Mutations in a minibinder designed against a radical SAM protein

The target is a radical SAM protein from Actinomycetes, possibly a single domain of it, with the sequence: MDTSGYLGDRASDALLADTDLVLLDIKSYDPGGYRRLTGAHLEPTLRFARRLADLGRPVWVRFVLVPGHTDAEENVDGLARFVATLGNVERVDVLPFHRMAAGKYARLGLAFPLAAVRPPDRALLERVHAQFAAHGVTSV

The starting design is a 65-residue minibinder: MRNLRRPGRSPIIIVVVTVIAGRRRLLVYRIPLGPDADERFERLLPYVTELKQQNIADRLARQAQ

Predicted structure:
């Protein structure tokens, strides 16, 4: 895979003008939940999303569905409303959290203390997709 | 699906905006135009998804300590 990385949250207008697609992670719309899942603050990510919309850059939003952490109806509804306002978001990828990350820890001899965190079931996934659809947002 | 092939425009530039180790990062991927460009893009998605899953698992594990 041919890759080149930038560190930090600064991107020049020239880079973004040349960008064909942005994959934008928004791990939670609840500021506290976002901080717990990322160690960072939500607002700069939302500000960047609005900047991408102002520049007309195509965006896929990526949202990891973690039962008990990101799946609250209000959190998903808030994210869906926010995304709907941007105008440049082609779709939201709903990424189910997998226990396979826990297996990696066990294979390395590390405990996975949240082994009780289950992947989302079909009913939860269907409800989340319905919430995006209710706001006119395509999700996959 | 988005058509990533555009004549006279190489490379295809994908920017991934994510959080790694508590800091927001921009990861820039350049995919040369050619017969394998679609395959390279299809491989990118699961790779960045796996990276994201591992970062979430790390954060959840730390919270349990």
């Amino acid at each position: 895979m041919d890759t080149s990385g930038y560190l930090g949250d600064r991107a020049s207008d020239a880079l973004l003008a040349d960008t064909d697609l942005v994959l934008l992670d928004i791990k939670s719309y609840d500021p506290g939940g976002y901080r717990r899942l990322t160690g960072a603050h939500l607002e700069p990510t939302l500000r960047f999303a609005r900047r991408l919309a102002d520049l007309g850059r195509p965006v896929w939003v990526r949202f990891v569905l973690v039962p008990g952490h990101t799946d609250a109806e209000e959190n998903v509804d808030g994210l869906a409303r926010f995304v709907a306002t941007l105008g440049n978001v082609e779709r939201v990828d709903v990424l189910p959290f997998h226990r396979m990350a826990a297996g990696k820890y066990a294979r390395l001899g590390l405990a996975f203390p949240l082994a009780a965190v289950r992947p989302p079931d079909r009913a939860l996934l269907e409800r989340v997709h319905a919430q995006f659809a209710a706001h006119g947002v395509t999700s996959v | 699906m988005r058509n990533l092939r555009r004549p006279g425009r190489s490379p295809i530039i994908i920017v991934v905006v994510t959080v790694i180790a508590g800091r927001r990062r921009l990861l820039v991927y350049r995919i040369p135009l050619g017969p394998d460009a679609d395959e390279r893009f299809e491989r990118l998605l699961p790779y960045v998804t796996e990276l994201k899953q591992q970062n979430i698992a790390d954060r959840l594990a730390r919270q349990a300590q």

All structures and outcomes here are computed predictions, and none has been measured in an experiment.

The binder's first strand runs alongside a target strand, with I13, V15 and V17 forming backbone hydrogen bonds to the target's D20, L21, L23 and D25. Its second strand meets the target's N-terminal region. Its helix stretches from F41, against target L21 and W60, past the target's charged D25, K27 and R62, to I56, A57 and L60 around target F97. Each trial mutates the best binder so far, called the reference, and is judged against it.

1. V15F enlarges a first-strand valine that rests against target T19. Applied to this binder, the mutation is predicted to be detrimental to binding. The ring also reaches target A11, L15, L16 and V22, but binder L26 loses its backbone hydrogen bond to target G8. A rigid aromatic group may fit here only at the expense of neighboring interactions.

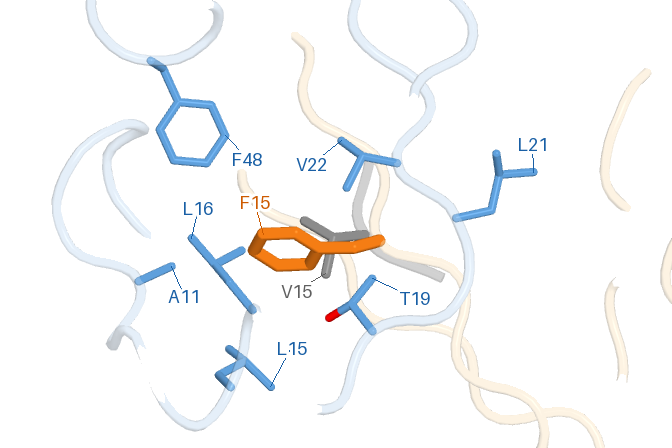
V15F near target A11, L15, L16, T19 and V22, with the old side chain gray, the new one orange and target residues blue. The close-ups each come from a single predicted structure, whose polar contacts are dashed; the text follows the consensus of the predictions, so the two can differ.

2. Q63R replaces a helix glutamine that hydrogen-bonds to the backbone of target R36. The variant is predicted to be no different from the reference in binding. The arginine only grazes that residue, which suggests that the hydrogen bond is dispensable.

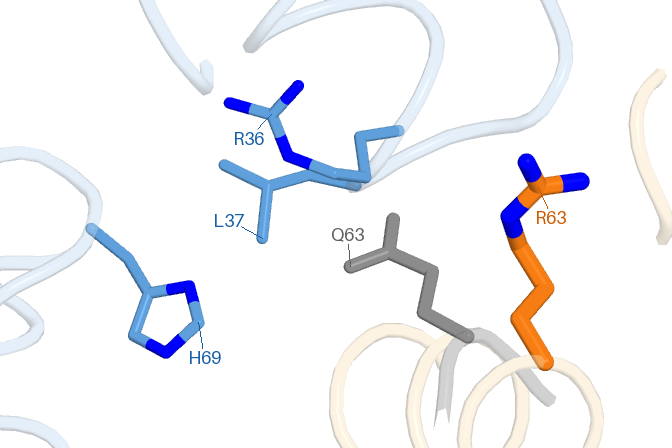
Q63R with target R36, L37 and H69.

3. V16F puts a ring on the first strand where valine touches target L23. The computed change in binding is negligible. Phenylalanine keeps that contact and extends to target D25, while binder I14 leaves target L21, so gain and loss may cancel.

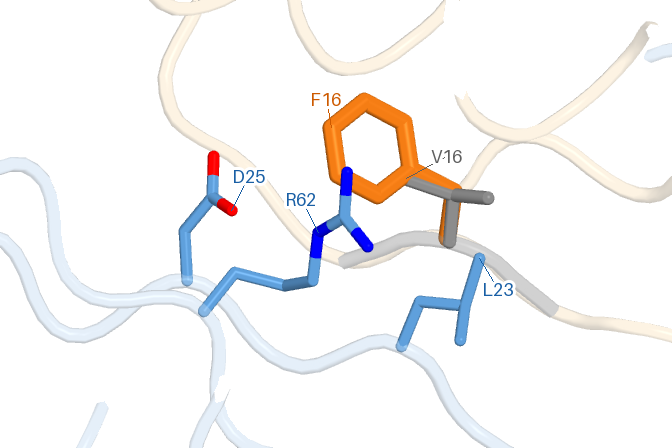
V16F with target L23, D25 and R62.

4. I13K, R25E and V28H alter both strands. The isoleucine lies against target D18 and T19, the arginine skims target G8, and the valine meets target L15. Following these mutations, the binder is expected to bind far more weakly. It has no reliable placement on the target, so new contacts cannot be described. Making nonpolar contact residues charged or polar is a plausible cause, though no one mutation can be singled out.

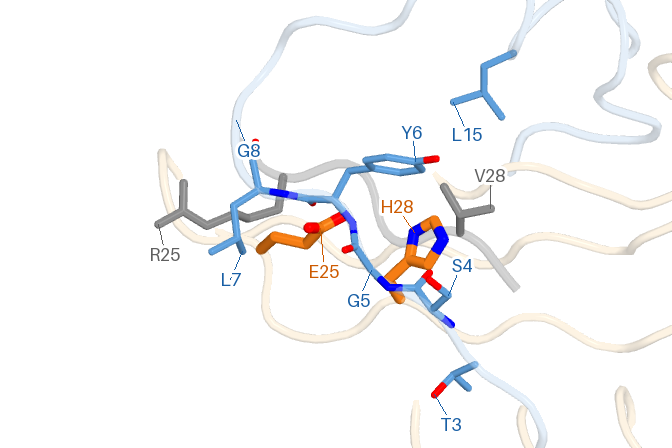
V28H and R25E laid onto the reference's pose, with target T3 through G8 and L15.

5. R24P, T49D and Q54R change a second-strand arginine touching target P44, and a helix threonine and glutamine hydrogen-bonded to target R62 and K104, respectively. The variant gains predicted affinity and becomes the reference. The proline settles against target L7, the aspartate forms a salt bridge with target R62, and the new arginine finds no lasting partner. Pairing opposite charges is an attractive explanation, but the mutations are not tested separately.

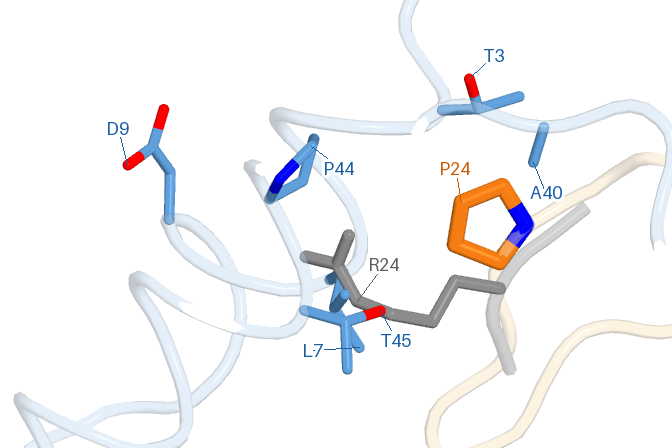
R24P with target T3, L7, D9, A40, P44 and T45.

6. V15I slightly extends the valine, which now touches target T19 and V22. Applied to the reference, it is predicted to be neutral for binding. Isoleucine retains those neighbors and the backbone pairing and adds target L15. There seems to be room for the extra carbon but little reward for it.

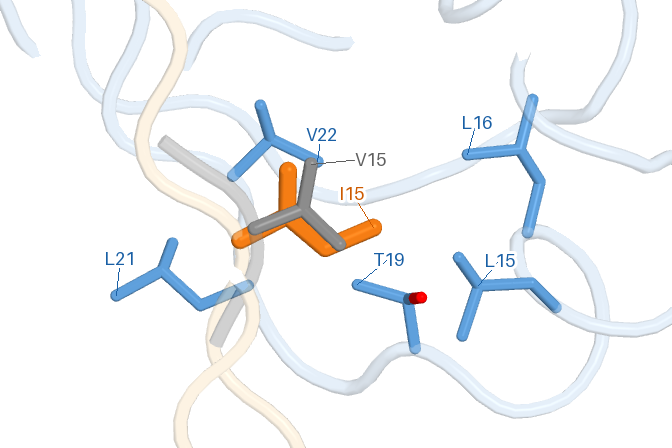
V15I with target L15, L16, T19, L21 and V22.

7. L45V, D49G and R54K all fall in the helix. The leucine contacts target L23 and W60, the aspartate pairs with target R62, and the arginine has no consistent partner. This variant is a weaker binder than the reference in the prediction. Valine and glycine scarcely reach the target, and lysine remains unengaged. Lost packing, the missing salt bridge to target R62 and glycine's tendency to loosen helices could each contribute.

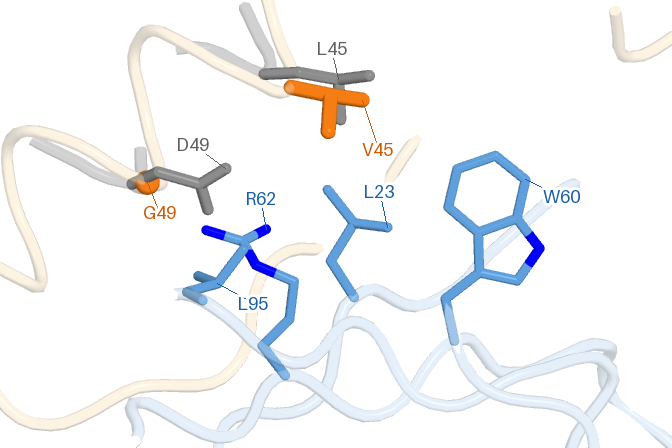
L45V and D49G with target L23, W60, R62 and L95.

8. V15W, L45Y and N55Y introduce aromatic rings. The valine sits against target T19 and V22, the leucine against target L23 and W60, and the helix asparagine brushes target K27 and L37. The computed change in binding is a large decrease. No dependable bound arrangement emerges. The combined bulk may prevent the surfaces from meeting, which would agree with the result for V15F.

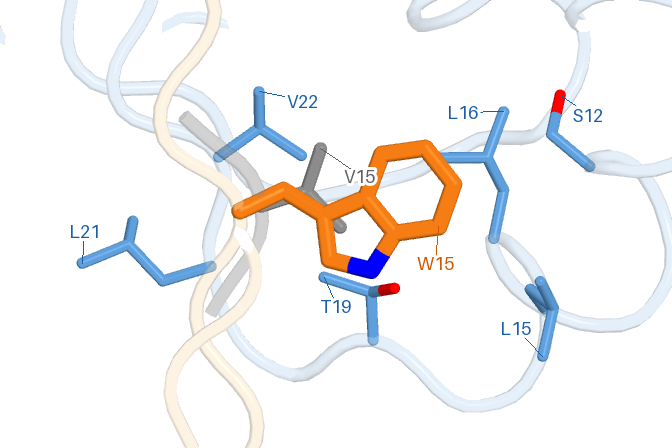
V15W with target S12, L15, L16, T19, L21 and V22.

9. N55D gives a negative charge to the asparagine at the edge of target K27 and L37. Following this mutation, the binder is predicted to bind more strongly, and the variant becomes the reference. The aspartate itself hardly touches target K27, although binder V19 gains a backbone hydrogen bond to that lysine and binder K52 regains a salt bridge with target D25. Attraction to the lysine, which needs no tight contact, may explain the benefit.

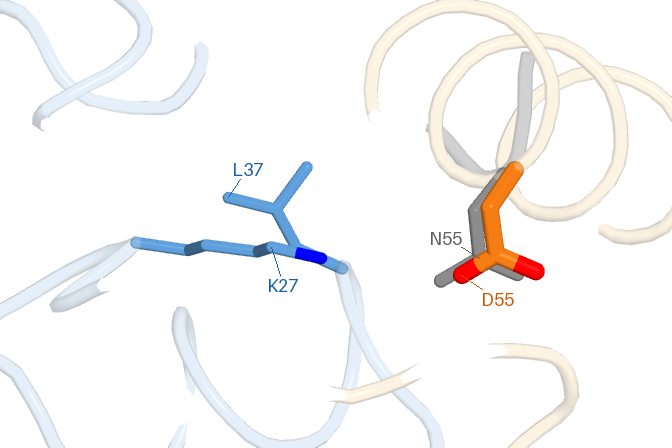
N55D with target K27 and L37.

10. I13V, R30E and L45Y replace an isoleucine touching target D18 and T19, a second-strand arginine with no stable target contact, and a leucine touching target L23. Together they are predicted to be detrimental to binding. The valine no longer reaches target D18. The tyrosine lies against target L23 and R62 and hydrogen-bonds to target D93, but binder D49 loses its salt bridge to target R62. As in trial 7, that loss may matter, though it is not isolated.

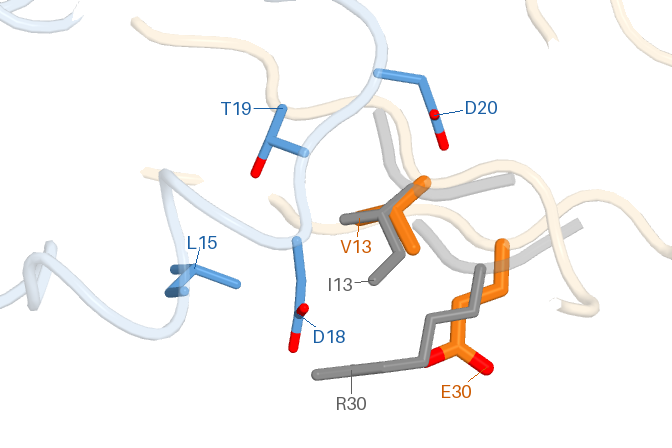
I13V and R30E with target L15, D18, T19 and D20.

11. V17A trims a first-strand valine that nestles against target L7, L24 and F48. The variant is comparable to the reference in modelled binding. Alanine gives up target L7 but keeps the other neighbors and the backbone hydrogen bonds, which may count for more here than side-chain size.

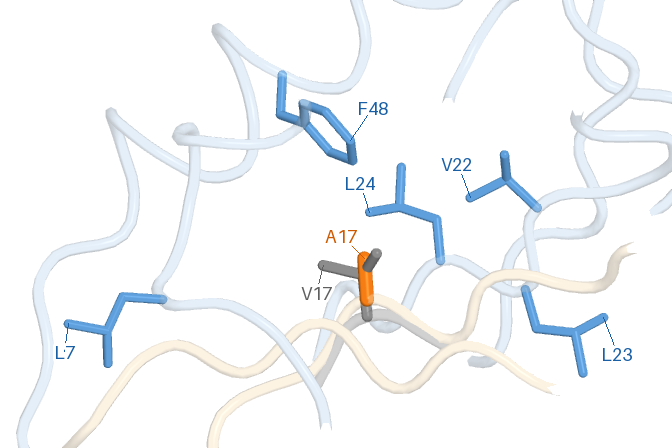
V17A with target L7, V22, L23, L24 and F48.

12. V17M, R59Q and A64T change the same valine, a helix arginine lying along target R36, L37 and T38, and an alanine beside target P113. The computed binding shows essentially no change. Methionine keeps target L24 and F48, glutamine keeps target L37 and T38, and threonine stays on target P113. Each replacement appears to preserve most of its predecessor's role.

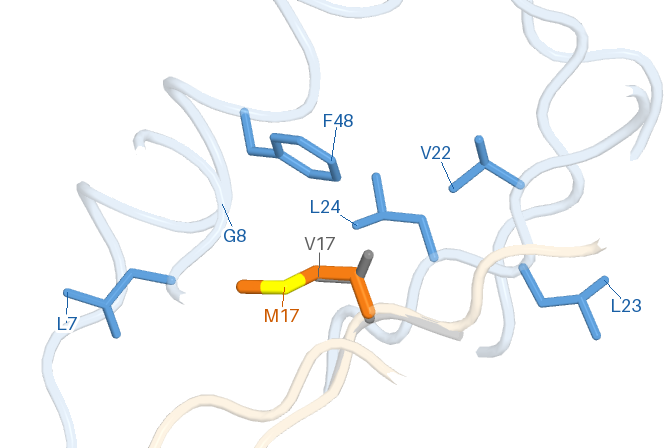
V17M with target L7, G8, V22, L23, L24 and F48.

13. Q53Y replaces a helix glutamine that touches target F97 and H98 and hydrogen-bonds to the backbone of target P96. Following the mutation, the binder is expected to bind about as strongly as before. Tyrosine preserves these interactions and adds target V64 and L95. The contacts do not explain why this brings no benefit.

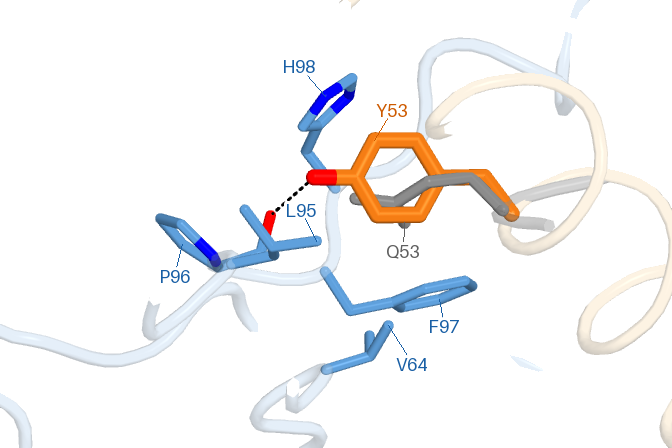
Q53Y with target V64, L95, P96, F97 and H98.

14. V15M substitutes a longer, flexible side chain for the valine beside target T19. The variant keeps its predicted affinity. Methionine contacts target L15, L16 and V22 instead, while binder V28 loses target L15. Its flexibility probably lets it adapt where an aromatic ring fits less easily.

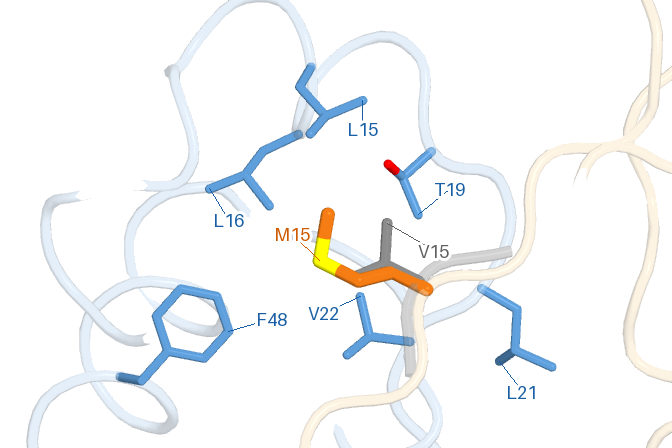
V15M with target L15, L16, T19, L21, V22 and F48.

15. K52L removes the charge of a helix lysine that touches target V64, forms a salt bridge with target D25 and lies near the positive target R62. Applied to the reference, it is predicted to be beneficial for binding, and it is carried forward. Leucine rests against target D25 and R62, while binder L45, V48 and Q53 gain contact with target W60, L23 and V64, respectively. Relief from repulsion and closer helix packing probably outweigh the lost salt bridge.

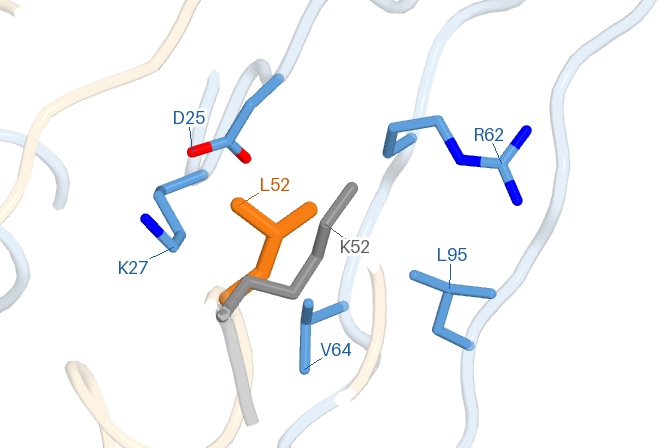
K52L with target D25, K27, R62, V64 and L95.

16. L4G removes the side chain of a loop leucine that has no persistent contact with the target. The variant is on a par with the reference in predicted binding. Glycine is equally unengaged, so this position seems to contribute little.

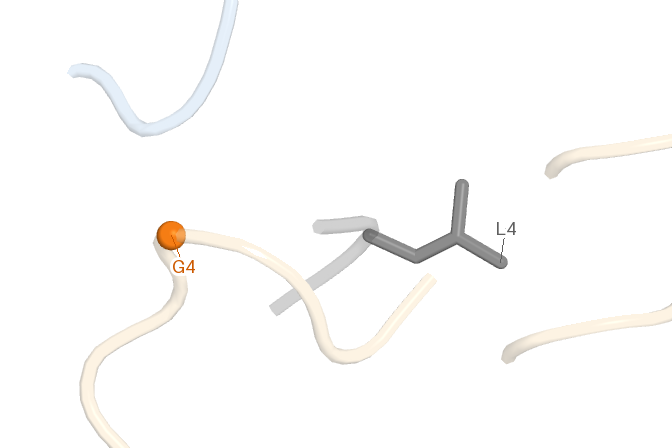
L4G, with the old binder laid onto the new pose and no target residue near enough to draw.

17. V15Q places a polar amide where valine meets target T19. The computed change in binding is a steep decrease. Glutamine hydrogen-bonds to that threonine and keeps the backbone pairing, but the binder shifts, and its P24, L26 and D49 lose contact with target Y6, A11 and L95, respectively. Since the similarly sized methionine is tolerated, the likely cause is polarity in a largely nonpolar site.

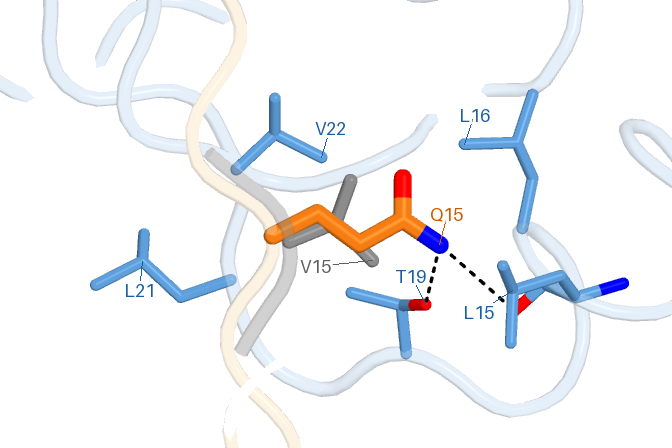
V15Q with target L15, L16, T19, L21 and V22.

The best design overall comes from trial 15. It carries R24P, T49D, K52L, Q54R and N55D, and is predicted to bind far better than the starting design. Its sequence is: MRNLRRPGRSPIIIVVVTVIAGRPRLLVYRIPLGPDADERFERLLPYVDELLQRDIADRLARQAQ

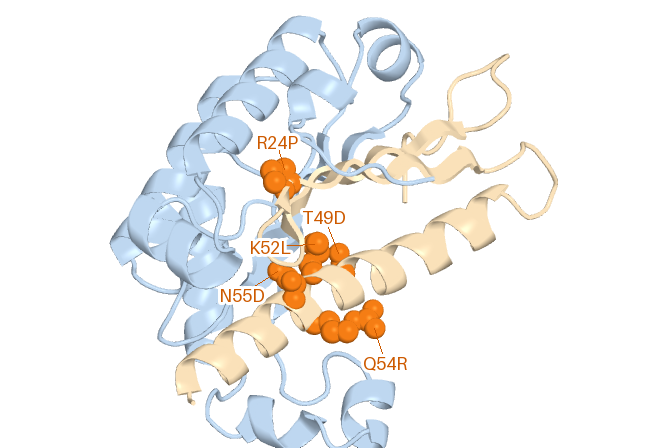
The final complex, with the target pale blue, the binder pale orange and side chains that differ from the start as orange spheres.

The predictions favor a binder that pairs with the target's strand through the backbone of positions 13, 15 and 17. Position 15 suits a nonpolar, nonaromatic side chain such as valine, isoleucine or methionine, while position 17 accepts alanine, valine or methionine. Nonpolar I13 and V28 appear worth keeping, although they are changed only alongside other residues.

Along the binder's helix, the predictions favor leucine over lysine at 52, by target D25 and R62, and aspartate at 55, near target K27. Combined mutations also point, less firmly, to aspartate at 49 opposite target R62 and leucine at 45 against target L23 and W60. Larger rings at binder positions 16 and 53 add contact without improving predicted binding. The changes to avoid are an aromatic or polar residue at 15, a positive charge at 52 and, probably, anything that separates binder D49 from target R62.